The binder covered a loop-rich surface of a protein-tyrosine-phosphatase from Pseudomonadota. The site took in an acidic loop, a second loop carrying a tryptophan, and a stretch of helix bearing lysines and a histidine.

Target sequence: MKRRHTLNTLALLCCVGIQCATSAFADEPKKVAFVDTGNTGRSVMAEAIAGQLIAQRHAHIAVISRAVDEDPYDEKPEENGVILMKRRGIDTSAHRSVQLNANDIKHSDVILTMTDKHKEKVLALYPSAAGKVFTLAEYASGKHVDVPDAWGKPIDFYESVTTQLDTYIPAALDKVATAAPAKQ

Starting minibinder, 71 residues: MKTEEEKKEELLRELEEAFDDADTFERAVESVGGEDAAFELYKAFIEANGEDESSLRRFSHALRRLRKAMR

Folding the sequences together gives this model.
Amino acid sequence: MKRRHTLNTLALLCCVGIQCATSAFADEPKKVAFVDTGNTGRSVMAEAIAGQLIAQRHAHIAVISRAVDEDPYDEKPEENGVILMKRRGIDTSAHRSVQLNANDIKHSDVILTMTDKHKEKVLALYPSAAGKVFTLAEYASGKHVDVPDAWGKPIDFYESVTTQLDTYIPAALDKVATAAPAKQ
Amino acid sequence: MKTEEEKKEELLRELEEAFDDADTFERAVESVGGEDAAFELYKAFIEANGEDESSLRRFSHALRRLRKAMR
């Protein structure tokens, strides 16, 4: 019966297809941490942009953002960042800054800093991060380029920062999705 | 050289490390009246709050917050 044989072949291909799909989600998601000084600006926008792309792509990636130097008296997201993320349909207003900690280092597959100075600070705090910390631009494209601090500048400058994030984050997520797990 | 001058130079060097780049640091320092004013402000800060190993970090936070308010 050709129909039954074709059905058995389609069922096998469906099982293979289902196995491939479930294999894509079989393990814990790859974990990415975005890091800047205060976790109120660039890293918050990076987490938001990455999270939206992850959702759109149905990627098996989890993202967080952290500070290397959190200020407990200035934990709320920067207003211009909130405005720009809201224009994308992303509400970041509930975000509160979080200091990078040892568990974040242990559980992240890759740590993406906004600047070289942030990378140096992460390594000074947590030398064990050496194999998994990169600047965002370096990881995404091999370029030695910092994502600049927008604080105290007009919203147009924040827009230029989000343009840089839009350039690097998609490539960074592609690389994370295909990379082997980072060593200690 | 003078102890006060050496203290000021050390403070400014360490304070700059708390900022992302030289431009951000220079703008913060200018917002309070320049390097001498920043040093005087730091001395007032530690007099008011006490001095310990966290003083520079807390002062850098206060300076960054002050820059926000001045916008």

The binder's fourth helix lay along the target's acidic loop, from Asp69 to Asp74, while the end of its first helix and the following loop met target Lys117, His118 and Lys121. All structures were predicted, and every outcome came from comparing modelled interfaces, with nothing measured. Each design added swaps to the working design, meaning the best one up to that point.

## Design 1: H61R+A69K

In the fourth helix, binder His61 hydrogen-bonded to target Asp69 and rested against it and Asp71, while binder Ala69 had no steady contact. The design ranked far worse than the start and could not be placed on the target with confidence. Losing the histidine's fit was the likelier cause.

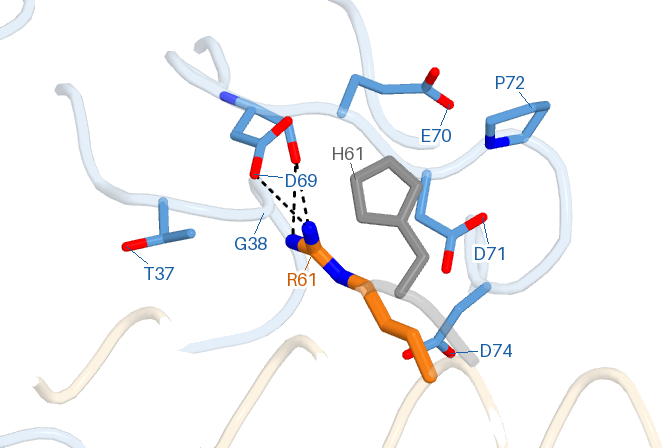
H61R, with the old side chain in gray, the new one in orange and target residues, including Asp69 and Asp71, in blue. In every panel, a dashed line is a polar contact in that particular model; the text follows the consensus of the predictions, so the two can differ.

## Design 2: E17D+R57Q

Glu17, in the binder's first helix, made backbone hydrogen bonds to target Lys117 and Lys121. Arg57, in its fourth, formed a salt bridge with target Asp69 and bonded to the Glu70 backbone. The pair was predicted to be helpful, and this became the working design. Binder Asp17 kept the backbone bonds and Gln57 hydrogen-bonded to target Asp69, contacts that did not readily explain the gain.

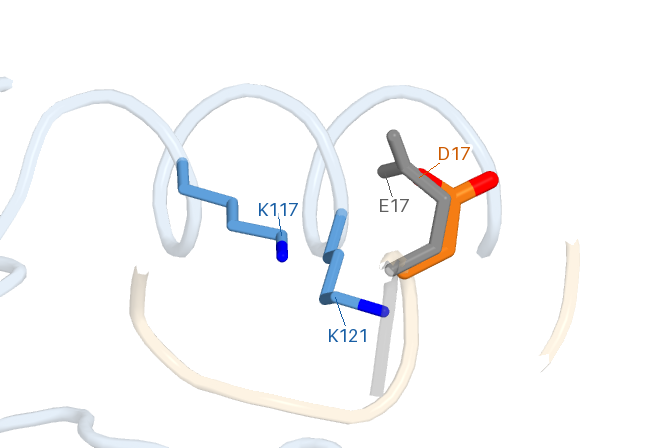
E17D beside target Lys117 and Lys121.

## Design 3: D17E+F19I

Binder Asp17 and Phe19 both bonded through their backbones to target Lys117, the former also to Lys121. The design was expected to be a much weaker binder than the working design, and no reliable placement emerged. Since glutamate had been accommodated at the start, suspicion fell on isoleucine, whose branched side chain may have disturbed the end of the helix.

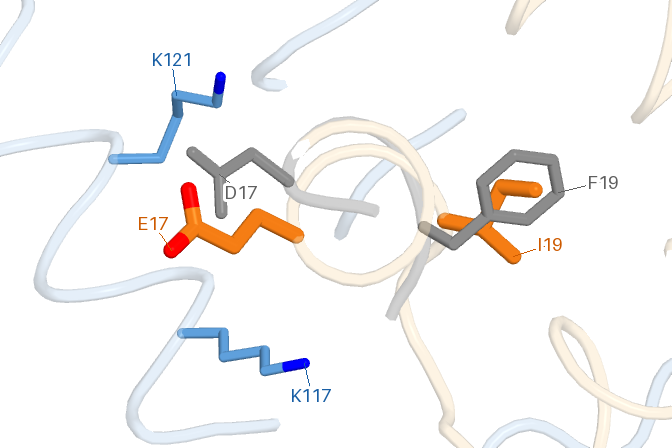
D17E+F19I with target Lys117 and Lys121.

## Design 4: S60N+R64D

On the binder's fourth helix, Ser60 only grazed target Asp69, whereas Arg64 held that residue by a salt bridge and a hydrogen bond to its backbone. The swaps were predicted to be very harmful, leaving the binder's position uncertain. An aspartate facing the acidic loop probably turned attraction into repulsion.

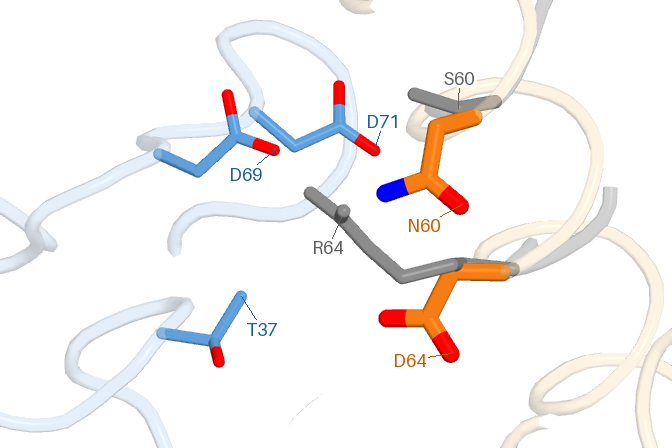
S60N+R64D near target Thr37, Asp69 and Asp71.

## Design 5: R27W+H61N

Arg27, in the binder's second helix, sat near the like charge of target Lys153, and binder His61 lay against target Asp69 and Asp71. This design ranked far worse, with no dependable model of the complex. Asparagine may have been a poor substitute for the histidine ring, though the bulky tryptophan could have contributed.

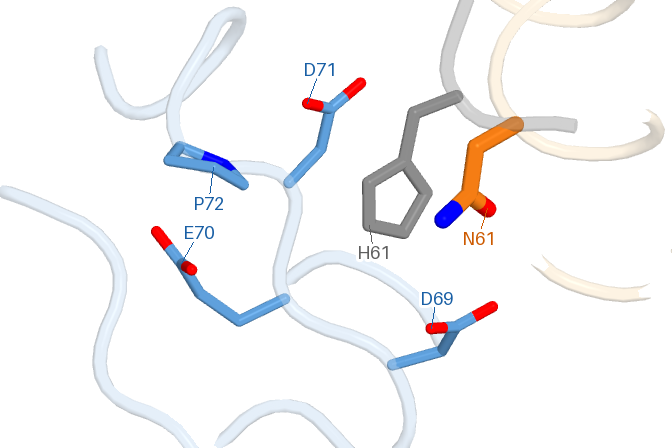
H61N beside target Asp69, Glu70, Asp71 and Pro72.

## Design 6: F19D+K68I

Binder Phe19 made a backbone bond to target Lys117. Lys68, on the binder's fourth helix, paired with target Asp74 and leaned on Trp151. The modelled interaction got much weaker. Binder Asp19 kept the backbone bond and Ile68 still touched the tryptophan, but the Lys68 salt bridge was gone. That loss, or removal of the phenylalanine ring, apparently outweighed new contacts with target Gly152 and Lys153.

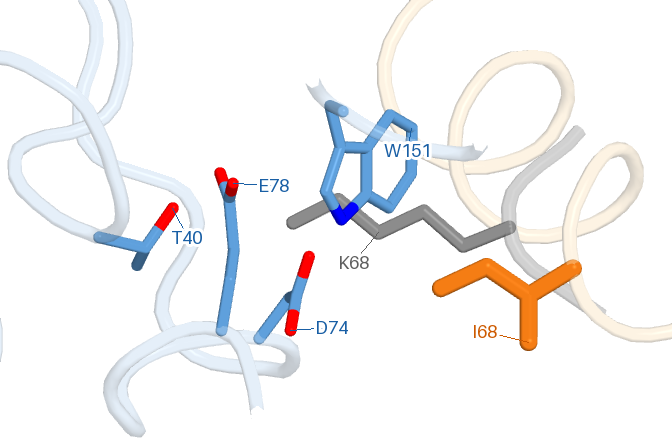
K68I with target Thr40, Asp74, Glu78 and Trp151.

## Design 7: R67M+R71Q

Binder Arg67, in the fourth helix, formed a salt bridge with target Asp149 and lay on Trp151. The binder's terminal Arg71 brushed target Glu79, Trp151 and Gly152. The swaps were predicted to be harmless but brought no gain, so they were not kept. Binder Met67 retained the tryptophan contact, suggesting that packing mattered more than charge there.

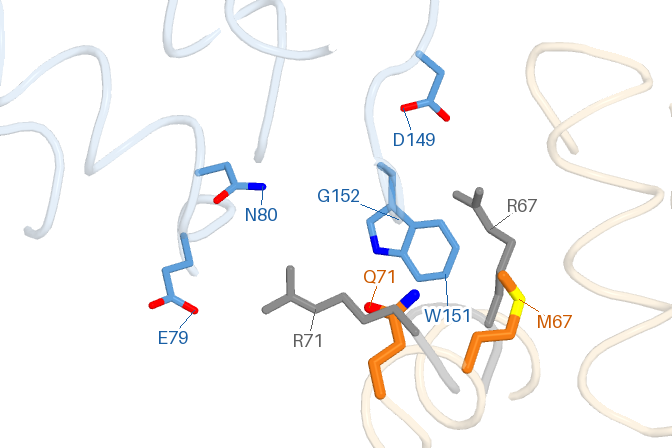
R67M+R71Q near target Glu79, Asp149, Trp151 and Gly152.

## Design 8: Q57M+K68L

Binder Gln57 hydrogen-bonded to target Asp69, and binder Lys68 engaged target Asp74 and Trp151. Replacing both was predicted to weaken binding. The methionine rested on target Asp69 and the leucine on Trp151. Neither could offer the acidic loop a good polar partner, which probably accounted for the decline.

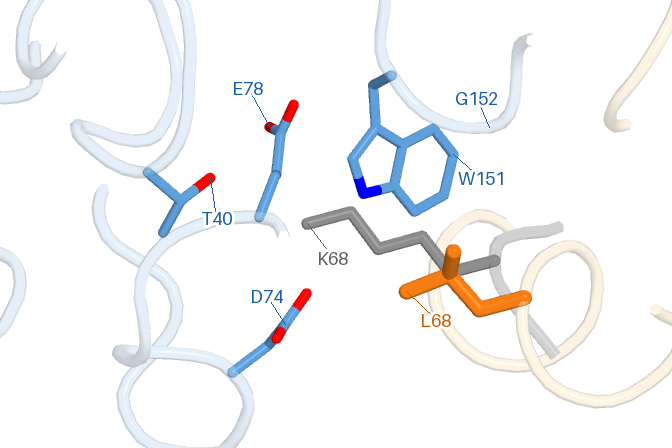
K68L among target Asp74, Glu78, Trp151 and Gly152.

## Design 9: Q57A+R65E

Binder Gln57 bonded to target Asp69, while Arg65, on the same binder helix, paired with target Asp71 and lay across Tyr73 and Asp74. The design ranked far worse, and its docking was uncertain. Glutamate was probably repelled by the aspartates, and alanine could not replace the glutamine's hydrogen bond.

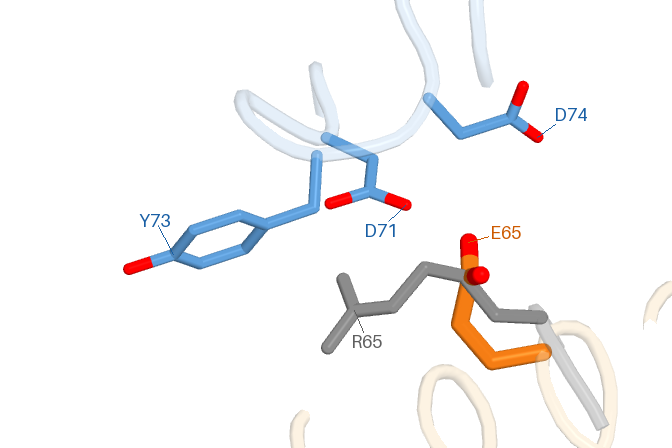
R65E beside target Asp71, Tyr73 and Asp74.

## Design 10: F19Y+H61V

Binder Phe19 reached target Lys117 through its backbone, and binder His61 contacted target Asp69 and Asp71. The combination was predicted to be very harmful and gave no trustworthy placement. Valine's side chain cannot hydrogen-bond and suits helices poorly, a plausible cause, although the tyrosine's effect could not be separated.

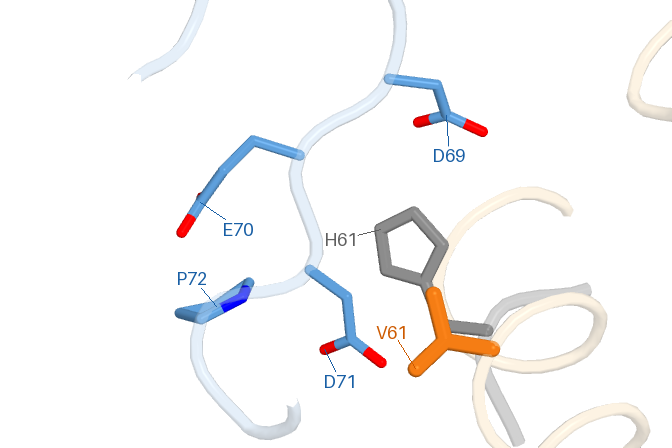
H61V laid onto the earlier design's pose, with target Asp69, Glu70, Asp71 and Pro72.

## Design 11: D17P+K68R

The backbone of binder Asp17 bonded to target Lys117 and Lys121, while binder Lys68 met target Asp74 and Trp151. The design was expected to be a weaker binder. Arginine preserved the lysine's contacts and added target Thr40 and Glu78, but binder positions 16 and 17 lost their backbone bonds to target Lys117. Proline may have distorted the first helix.

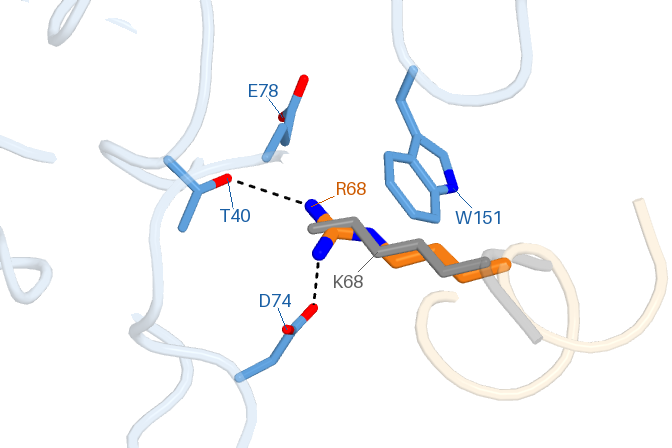
K68R with target Thr40, Asp74, Glu78 and Trp151.

## Design 12: D20E+Q57F

Asp20, in the loop after the binder's first helix, hydrogen-bonded to target Thr37 and His118, paired with Arg42 and sat against the like-charged Asp149. Binder Gln57 bonded to target Asp69. The design ranked far worse and lacked a credible bound arrangement. The longer glutamate may have misplaced its charge, or phenylalanine may have crowded the acidic loop.

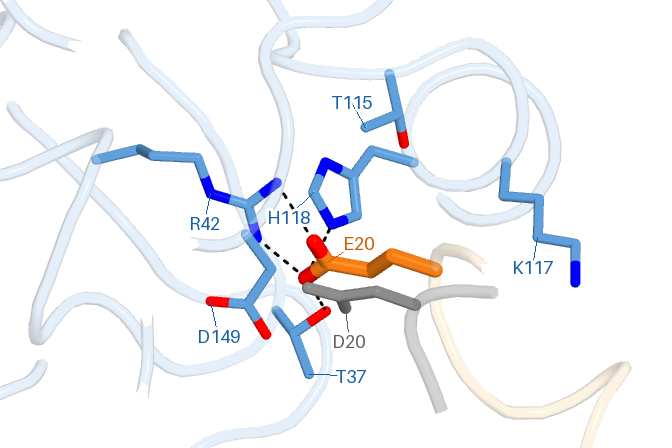
D20E among target Thr37, Arg42, His118 and Asp149.

## Design 13: H61R+K68R

Binder His61 contacted target Asp69 and Asp71, and binder Lys68 contacted target Asp74 and Trp151. With arginine at both positions, the modelled interaction got much weaker. Yet the new side chains formed salt bridges with target Asp69 and Asp74, so the contacts did not explain the drop. Shape may have mattered as well as charge.

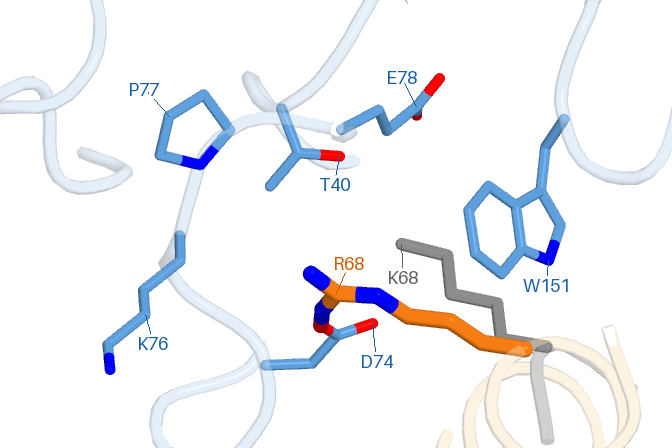
K68R near target Asp74, Lys76, Glu78 and Trp151.

## Design 14: E16L+K68L

Glu16, in the binder's first helix, made a backbone bond to target Lys117, and binder Lys68 spanned target Asp74 and Trp151. The swaps were predicted to be harmful. Binder Leu16 kept the backbone bond, while Leu68 touched only the tryptophan, again pointing to the missing salt bridge as the likely cost.

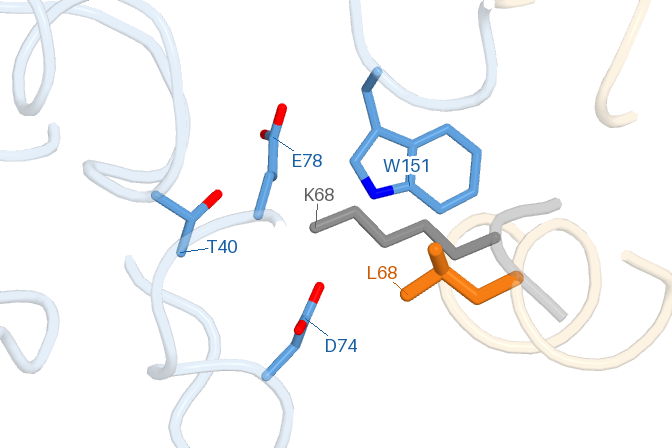
K68L beside target Thr40, Asp74, Glu78 and Trp151.

## Design 15: R27Y+R67I

Binder Arg27 lay close to the positive target Lys153, and binder Arg67 touched target Asp149 and Trp151. The pair was predicted to strengthen binding and was carried into the working design.

Binder Tyr27 settled against target Trp151 and Gly152, hydrogen-bonding to the glycine's backbone, and binder Ile67 and Thr24 also lay against the tryptophan. Binder Asp17 gained a salt bridge with target Lys117, while binder Arg64 lost its bridge to target Asp69. Better cover of the tryptophan and relief of charge repulsion probably helped, though neither swap was tested alone.

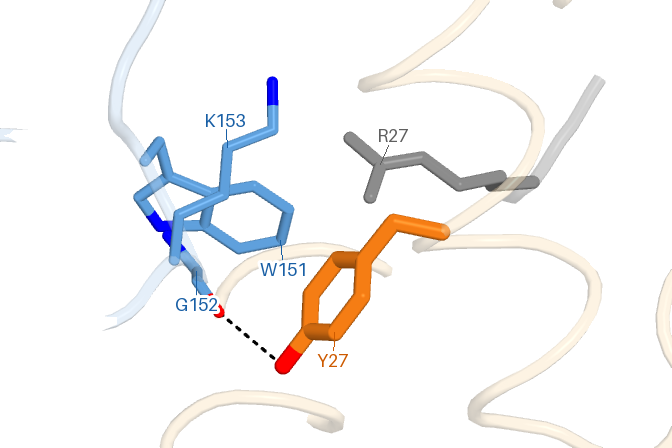
R27Y with target Trp151, Gly152 and Lys153.

## Design 16: D20M+R71H

Binder Asp20 made polar contacts with target Thr37, Arg42 and His118 but sat beside the negative Asp149. Binder Arg71 only skimmed target Gly152 and Lys153. The result was expected to be a stronger binder and became the working design.

Binder Met20 nestled among target Val68, Lys117, His118 and Lys121, while binder His71 had no steady partner. Backbone bonds to target Lys117 were lost, but binder Asp21 and Thr24 gained contacts with target Asp149. The likeliest explanation was that methionine added nonpolar packing and removed a clash of charges, although the terminal swap could have contributed.

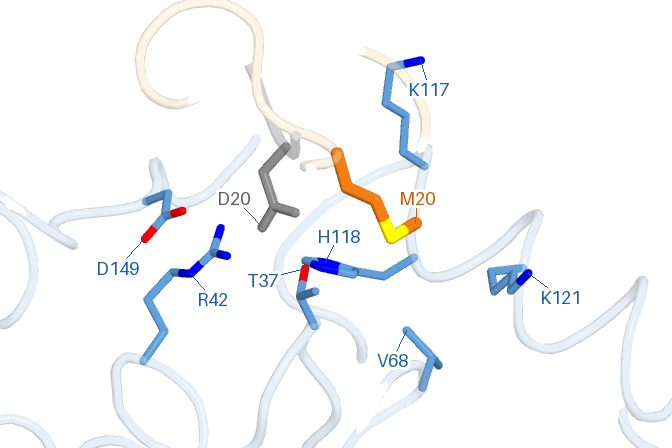
D20M among target Val68, Lys117, His118, Lys121 and Asp149.

## Design 17: T24R+K68L

Thr24, in the binder's second helix, hydrogen-bonded to target Asp149 and touched Trp151, while binder Lys68 paired with target Asp74. The swaps were predicted to weaken binding greatly. The arginine formed a salt bridge with target Asp149 and both new residues met Trp151, but the Asp74 bridge vanished. Binder Asp21, Tyr27 and Arg64 also lost contacts, perhaps displaced by the larger residue at 24.

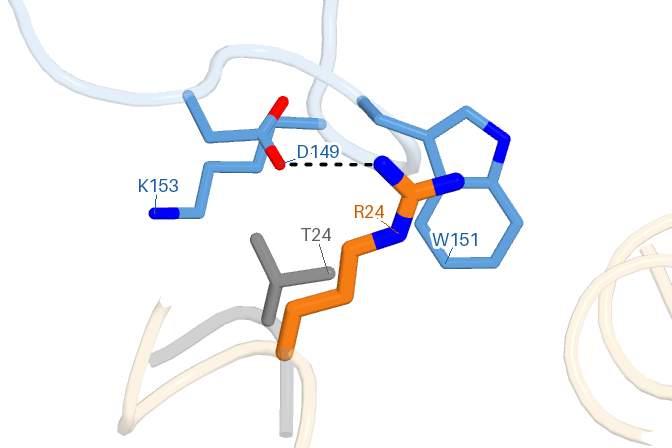
T24R beside target Asp149, Trp151 and Lys153.

## Design 18: M20D+H61R

Binder Met20 rested on target Val68, Lys117, His118 and Lys121, and binder His61 on target Asp69 and Asp71. This design ranked far worse. The aspartate recovered its polar network, along with its closeness to target Asp149, and the arginine paired with target Asp69. Both swaps may have cost something, since one undid the methionine's packing and the other had appeared only in poorly ranked designs.

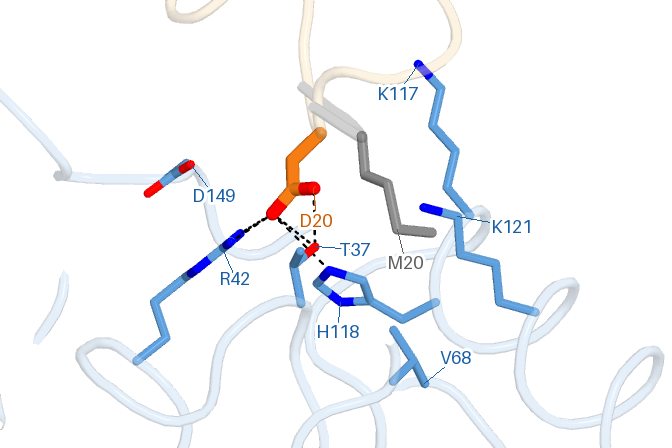
M20D among target Thr37, Arg42, Val68, His118 and Asp149.

## What the predictions favored

Design 16 was the best overall and ranked far better than the start, carrying E17D+D20M+R27Y+R57Q+R67I+R71H.

Its sequence: MKTEEEKKEELLRELEDAFMDADTFEYAVESVGGEDAAFELYKAFIEANGEDESSLQRFSHALRRLIKAMH

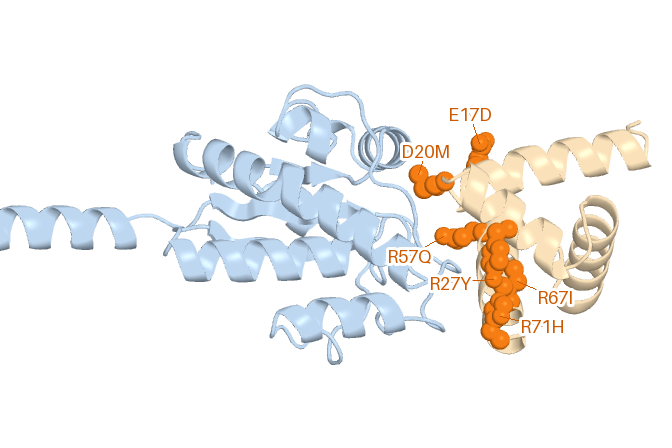
The whole final complex, with the target in pale blue, the binder in pale orange and side chains that differ from the start as orange spheres.

Along the target's acidic loop, the predictions favored polar and positive binder residues: Gln57 and His61 against target Asp69, Arg65 against target Asp71, and Lys68 against target Asp74. Around target Trp151 they favored packing, supplied by the binder's small polar Thr24, aromatic Tyr27, long Arg64 and nonpolar Ile67. At binder position 20, a flexible nonpolar methionine suited the patch around target Val68 and His118, flanked by binder Asp17 pairing with target Lys117 and binder Asp21 bonding to the backbone of target Asp149.

The predictions argued against acidic residues at binder positions 64 and 65, nonpolar ones at 68, proline at 17 and arginine at 24. Every design that replaced binder Phe19, His61 or Lys68 ranked lower, even when the substitute looked chemically similar. Because the swaps always came in pairs, these preferences remained inferences, best supported where they recurred with different partners.